Researcher: The target's only tryptophan sits in a helix at the binding site, beside a histidine. The protein is an HTH-type FeoC domain-containing transcriptional regulator from Ignatzschineria, possibly just one domain of it.

Target: MILIKLKAYVDREKEVPLGRLAHHFQMPEDLIANMMEHWVQKGLIQKQTSQCGQLDASLCGGCTSNCHTMAAPKATQTTVIYQAVEK

Starting minibinder, 70 residues: SFYSDYIPPKFTAPDAKTGKPIDVTMYMKEDGSDVRVRLSNDPGRVYTVEELPKVNPTIYRYAKLARGDN

Predicted structure:
């Protein structure tokens, strides 16, 4: 079942961008996002919008978790990221 | 009420006849026991996964993946 597989994948990987979920499961991003909203509303997956790796100096100040290693090649745009919740 | 136990994610897919985007509601249960589909161009009808290949092969593929058939 896709909802269970989506949850299990995020729990295994810990932090997964929406685009990676869509690519891995071969489904459109809007479908994936709406399915993930189920888990987000239950509090079992956390949704974040990130602008890491771009030119703005406030980037790391507002992005608390994954901006520390600014070596990442994600140099553009806003992304949706899902994170496993450890409750 | 019909489908009250279902999760209704919505998405856009190309219409098989016109190629234009249509809105799709995919009613699914969390445990994967049932998947049903409603299309914006025929809102009075709910399709089973088995009916979709004749209607829209792209939506059929997504419905099969959602149910976990492969």
């Amino acid at each position: 079942m896709i909802l269970i597989k989506l949850k299990a994948y995020v729990d295994r990987e810990k932090e997964v961008p929406l685009g990676r979920l869509a690519h891995h499961f071969q489904m459109p991003e809007d479908l994936i996002a709406n399915m993930m909203e189920h888990w987000v509303q239950k509090g079992l997956i956390q949704k974040q919008t990130s602008q890491c790796g771009q030119l703005d100096a406030s980037l790391c100040g507002g992005c608390t978790s994954n901006c520390h290693t600014m070596a990442a090649p994600k140099a553009t745009q806003t992304t949706v990221i899902y994170q496993a919740v450890e409750k | 009420s019909f489908y009250s136990d279902y999760i209704p994610p919505k998405f856009t897919a190309p219409d098989a006849k016109t190629g234009k985007p249509i809105d799709v509601t995919m009613y699914m249960k969390e445990d994967g026991s049932d998947v049903r589909v409603r299309l914006s161009n025929d809102p009075g009808r709910v399709y089973t996964v088995e009916e979709l290949p004749k209607v829209n092969p792209t939506i059929y593929r997504y419905a099969k993946l959602a149910r976990g058939d492969n």

Modeller: That tryptophan is W39, and the binder's E30 lies against it. All the structures here are computed, as is every verdict on whether binding rises, falls or holds.

Researcher: The binder's K10, in the first strand, hydrogen-bonds through its backbone to target N34, and G32, in a loop, grazes target M1. Is binding impaired by K10P/G32Y?

Modeller: Yes, severely, the prediction says, and no reliable bound pose emerges. Proline may disrupt the strand's hydrogen bonding, or tyrosine may crowd the loop.

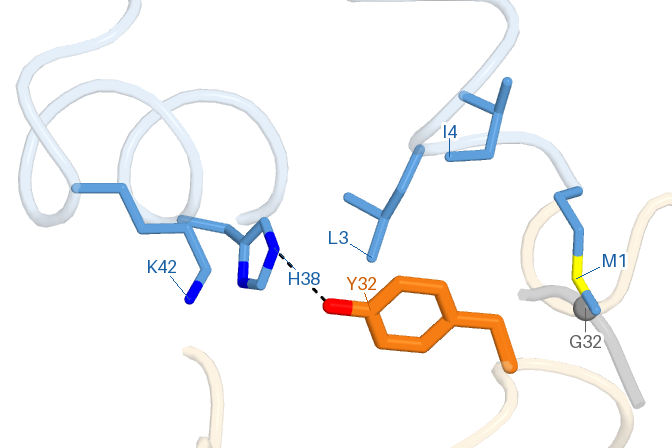
G32Y near target M1, L3, I4, H38 and K42, with the old side chain gray, the new one orange and target residues blue. These views use one predicted model apiece and draw its polar contacts as dashes; some don't hold up in repeat predictions, and the text doesn't count them.

Researcher: In that strand, I7 rests on target H38, and F11 on target D30 and L31. Does I7V/F11W hurt binding?

Modeller: Yes, predicted binding drops. Both keep their partners and valine adds target L3, so the contacts don't explain the loss.

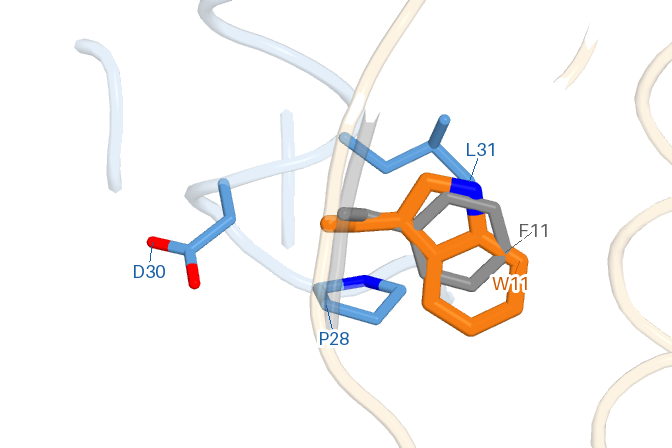
F11W with target P28, D30 and L31.

Researcher: Loop residue K29 brushes target M1 and L3, while D31 brushes M1 and I4. How does K29L/D31E fare against the running best?

Modeller: Far worse in the model. E31 gains a backbone hydrogen bond to target M1, but L29 has no steady partner, and the first strand loses contacts with target H38, N34 and D30. Altering the loop may shift the whole binder.

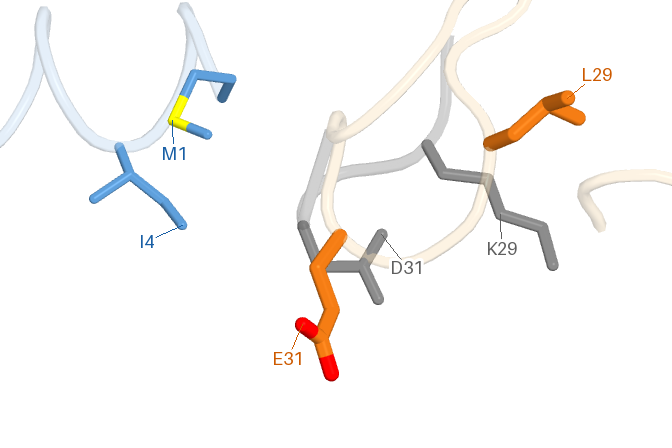
K29L/D31E with target M1 and I4.

Researcher: E30, in the same loop, hydrogen-bonds to target H38, lies against H38 and W39, and forms a salt bridge with K42. Does changing it along with F11, as F11M/E30M, weaken or strengthen the association?

Modeller: It is predicted to weaken it. M30 keeps only packing on H38, and M11 trades target D30 for P28. Losing the charge pair and hydrogen bond is a plausible cause, though both edits may contribute.

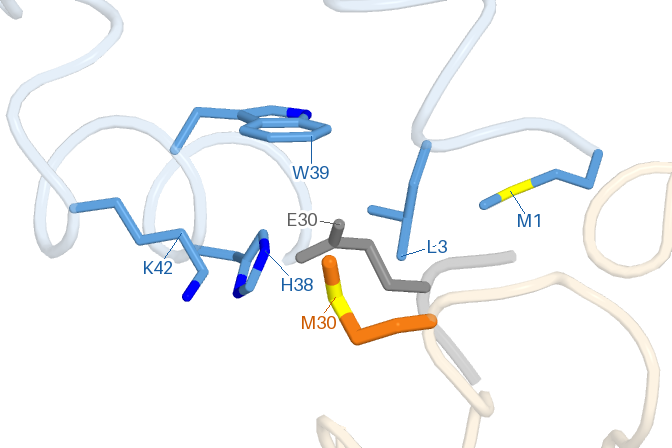
E30M with target M1, L3, H38, W39 and K42.

Researcher: P9 sits on target L31, N34 and M35, while T25, in the second strand, has no steady partner. Is P9A/T25I worse than the running best?

Modeller: No, it is computed to be better and becomes the running best. A9 touches only N34, and I25 makes no lasting contact. However, I7 reaches target L3 as M28 leaves it, and A66 gains a backbone bond to target M1. Alanine may let the strand settle, or isoleucine, which suits strands, may steady the fold.

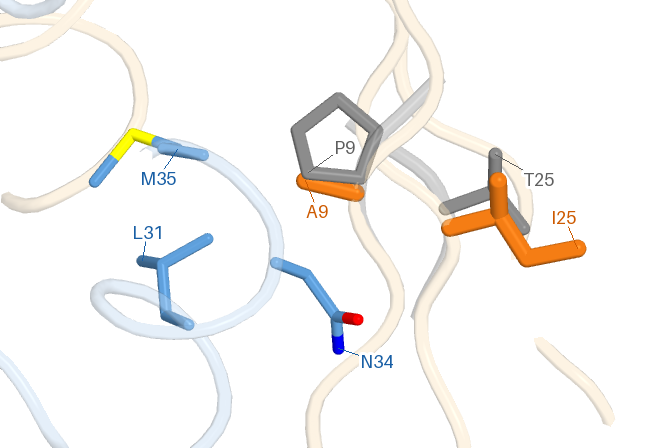
P9A/T25I with target L31, N34 and M35.

Researcher: Second-strand M28 contacts target M35, E30 holds H38, W39 and K42, and R61, in the helix, skims target Q26. Is binding impaired by M28F/E30D/R61Q?

Modeller: Yes, the model shows it impaired. F28 adds target L3 and Q61 has no steady partner. D30 merely rests on H38, suggesting aspartate has the charge but lacks the reach for K42.

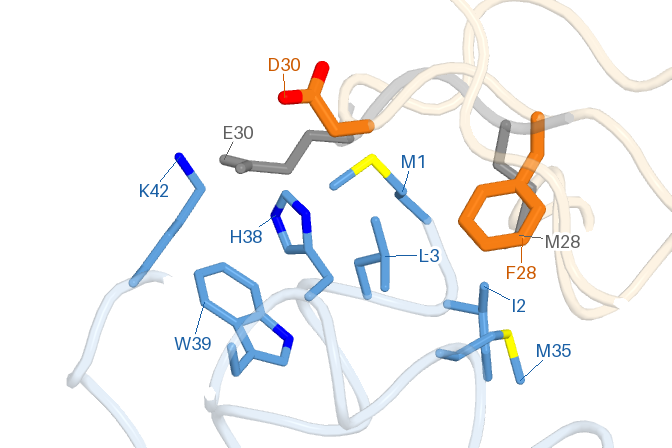
M28F/E30D with target M1, I2, L3, M35, H38, W39 and K42.

Researcher: P8 only grazes target N34, and F11 still covers D30 and L31. Does P8N/F11Y hurt binding?

Modeller: No, predicted binding is essentially unchanged, and the running best stays. N8 has no steady contact, while Y11 keeps both partners, probably because it presents the same ring.

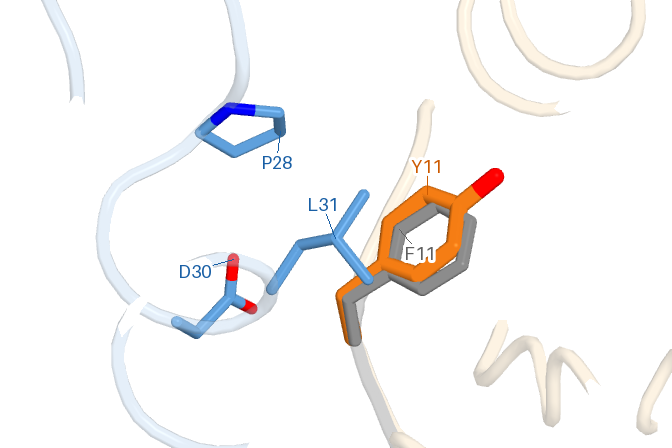
F11Y with target P28, D30 and L31.

Researcher: I7 now touches target L3 and H38, with P8 near N34 and A9 against it. How does I7V/P8K/A9L compare?

Modeller: It fares worse in the prediction. V7 and K8 keep the old contacts and L9 adds target L31 and M35, but A66 loses its bond to target M1. Extra bulk at position 9 may displace the binder.

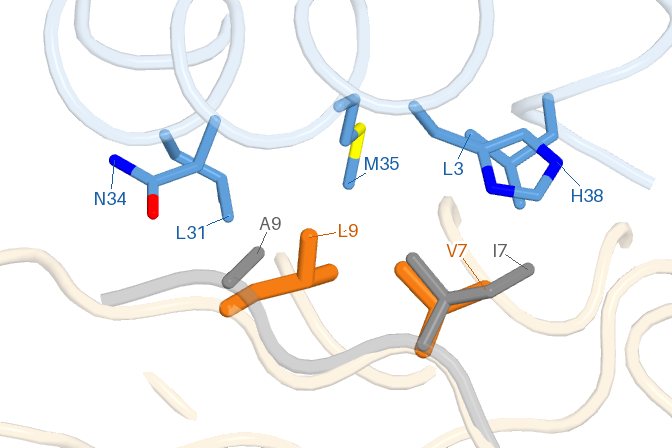
I7V/A9L with target L3, L31, N34, M35 and H38.

Researcher: M28 leans on target M35, and K29 just reaches L3. Does M28R/K29Y weaken or strengthen the association?

Modeller: It greatly weakens the modelled association. R28 keeps M35 and hydrogen-bonds to target N34, while Y29 has no steady partner. K10 loses its own bond to N34, and I7 loses both contacts. A charge on this greasy patch may force a rearrangement.

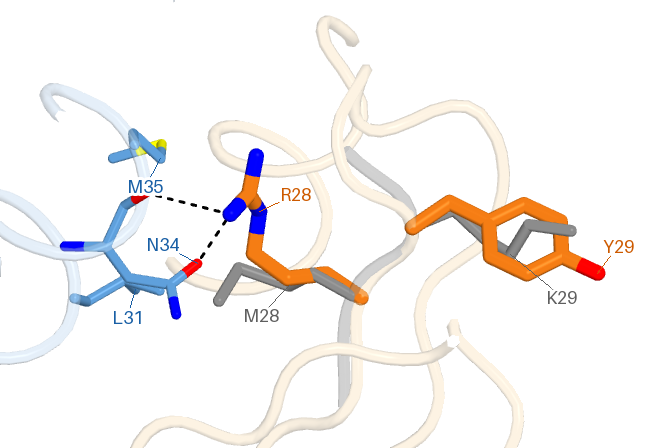
M28R/K29Y with target L31, N34 and M35, the old binder laid onto the new pose.

Researcher: I7 spans target L3 and H38, and helix residue K64 has no steady contact. Is I7V/K64R worse than the running best?

Modeller: No, it is predicted to be better, and both edits carry forward. V7 keeps the same partners and R64 gains none, so the contacts leave the gain unexplained. Valine also appeared in two losing candidates, which suggests its companion edits mattered there.

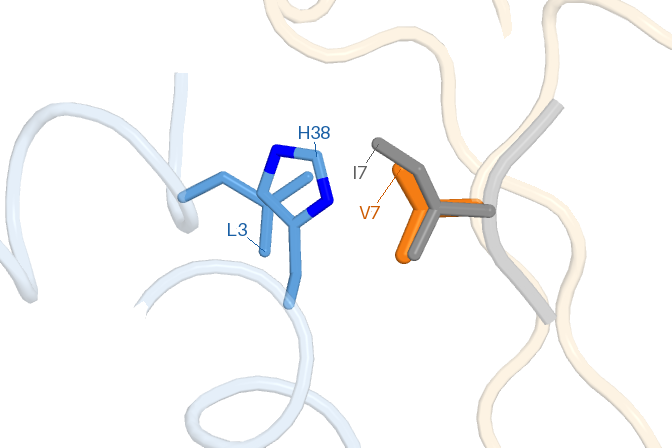
I7V with target L3 and H38.

Researcher: S4 in a loop and K20 in the second strand have no steady partners, while G32 grazes target M1. Is binding impaired by S4F/K20R/G32S?

Modeller: Not at all. Predicted binding is enhanced, making this the running best. F4 and R20 stay off the interface, S32 forms a backbone bond with M1, and the binder's M26 takes over target L31 from Y62. Serine may help position the loop, though it isn't tested alone.

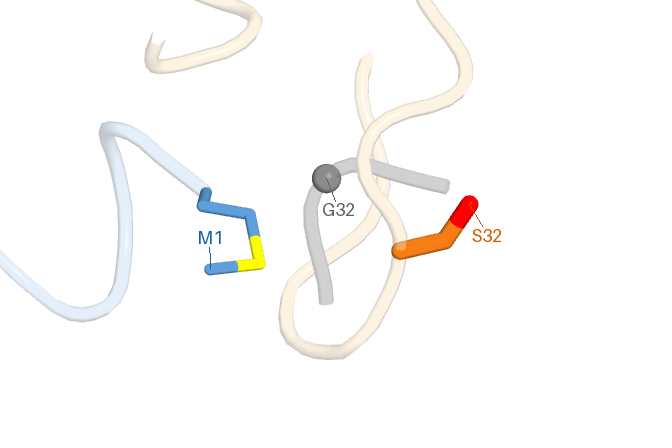
G32S with target M1.

Researcher: F11 covers target D30 and L31. A66, in the helix, nestles against target I2 and makes backbone bonds to M1 and I2. Does F11R/A66V hurt binding?

Modeller: Yes, badly, as modelled. R11 forms a salt bridge with D30 and touches target P28 and L31, but T12's backbone bond to D30 disappears. V66 loses the M1 bond, and Y62 leaves target M27. The new charge pair seems not to make up for the poorer fit.

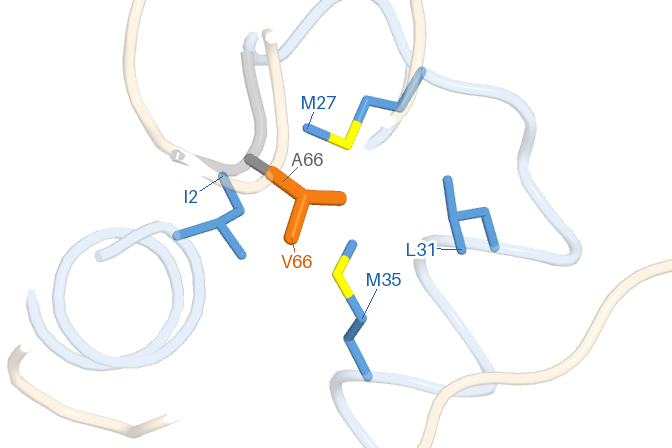
A66V with target I2, M27, L31 and M35.

Researcher: F2, in a loop, has no steady partner, K10 bonds to target N34, and L65, in the helix, lies on target Q26 and M27. How does F2P/K10E/L65I fare?

Modeller: Better in the prediction, so it is the new running best. The three positions keep their contacts unchanged, and a backbone bond can survive charge reversal. E30 adds a backbone bond to target I4, which D31 now touches too. That tighter loop may explain the gain, but no single edit can be credited.

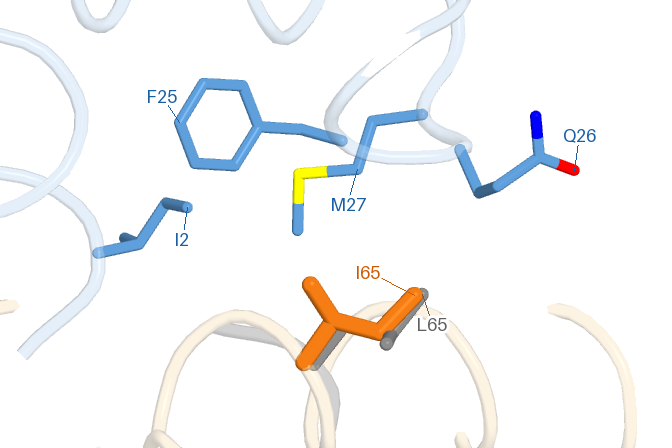
L65I with target I2, F25, Q26 and M27.

Researcher: A9 now touches target N34 and M35, and F11 remains on D30 and L31. Does A9F/F11L weaken or strengthen the association?

Modeller: The computed association is much weaker. F9 spreads onto target L3 and H38 as V7 loses L3. L11 keeps only L31, and T12's bond to target D30 goes. Moving the ring from 11 to 9 probably unseats the strand.

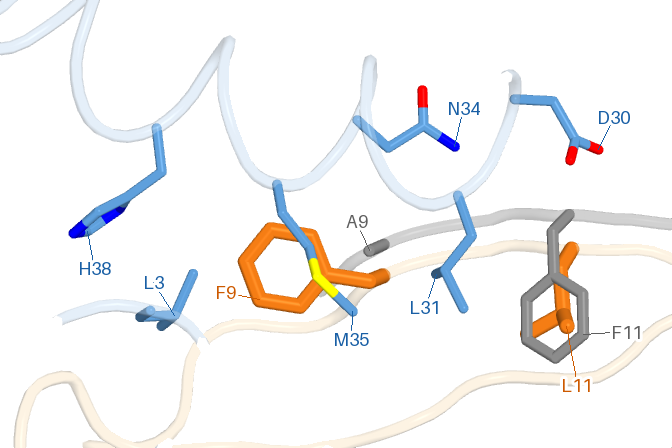
A9F/F11L with target L3, D30, L31, N34, M35 and H38.

Researcher: At the helix end, R67 brushes target M1, and G68 brushes M1 and K5. Is R67Q/G68M worse than the running best?

Modeller: No, it is predicted to be about equivalent and isn't carried forward. Q67 still brushes M1, and M68 gains a backbone bond to K5, while D31 loses target I4. These changes may cancel out.

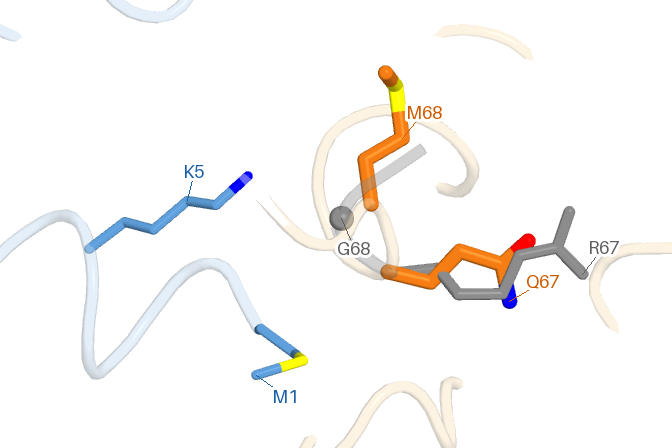
R67Q/G68M with target M1 and K5.

Researcher: A9 meets target N34 and M35, M28 lies on L3 and M35, and R67 skims M1. Is binding impaired by A9I/M28E/R67I?

Modeller: Yes, predicted binding falls sharply. I9 and I67 keep the old contacts, but E28 only grazes target I2, L3 and M35. A carboxylate probably suits these hydrophobic residues poorly, though bulk at 9 may also cost.

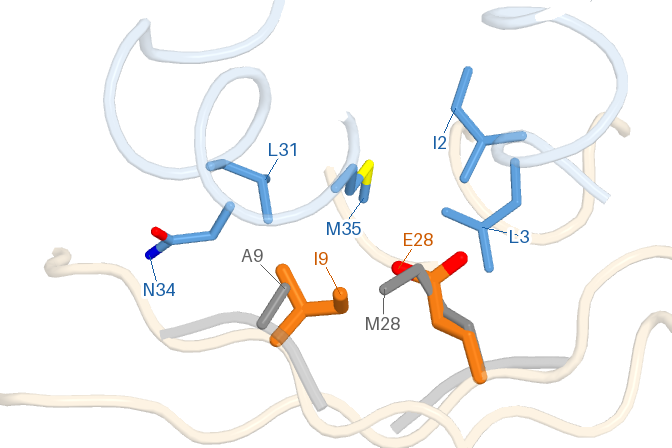
A9I/M28E with target I2, L3, L31, N34 and M35.

Researcher: Which design comes out on top?

Modeller: The one combining P9A/T25I, I7V/K64R, S4F/K20R/G32S and F2P/K10E/L65I. It is predicted to bind far better than the start, with a confidently modelled interface.

Final design: SPYFDYVPAEFTAPDAKTGRPIDVIMYMKEDSSDVRVRLSNDPGRVYTVEELPKVNPTIYRYARIARGDN

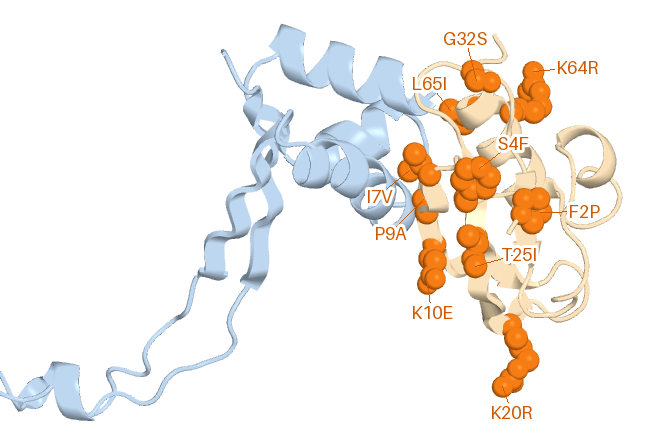
The final complex, with the target pale blue, the binder pale orange and side chains that differ from the start as orange spheres.

Researcher: What does this target want from a binder?

Modeller: The predictions favor a first strand with valine at 7 on target L3 and H38, alanine at 9 on N34 and M35, and phenylalanine or tyrosine at 11 on D30 and L31. Backbone bonds from 10 and 12 tie it to target N34 and D30. Methionines at 26 and 28 cover the hydrophobic L31, L3 and M35, while glutamate at 30 reaches H38, W39 and K42. The binder's Y62 and I65 cover target M27, and the backbones of E30, S32 and A66 grip the target's first few residues.

Candidates are predicted to bind worse with bulk at 9, a charge at 28, a shorter or neutral residue at 30, a hydrophobic replacement for K29, or proline at 10 paired with tyrosine at 32. These edits all came with others, so treat them as cautions. The predictions favor preserving the backbone bonds and overall fit over adding contacts at any one position.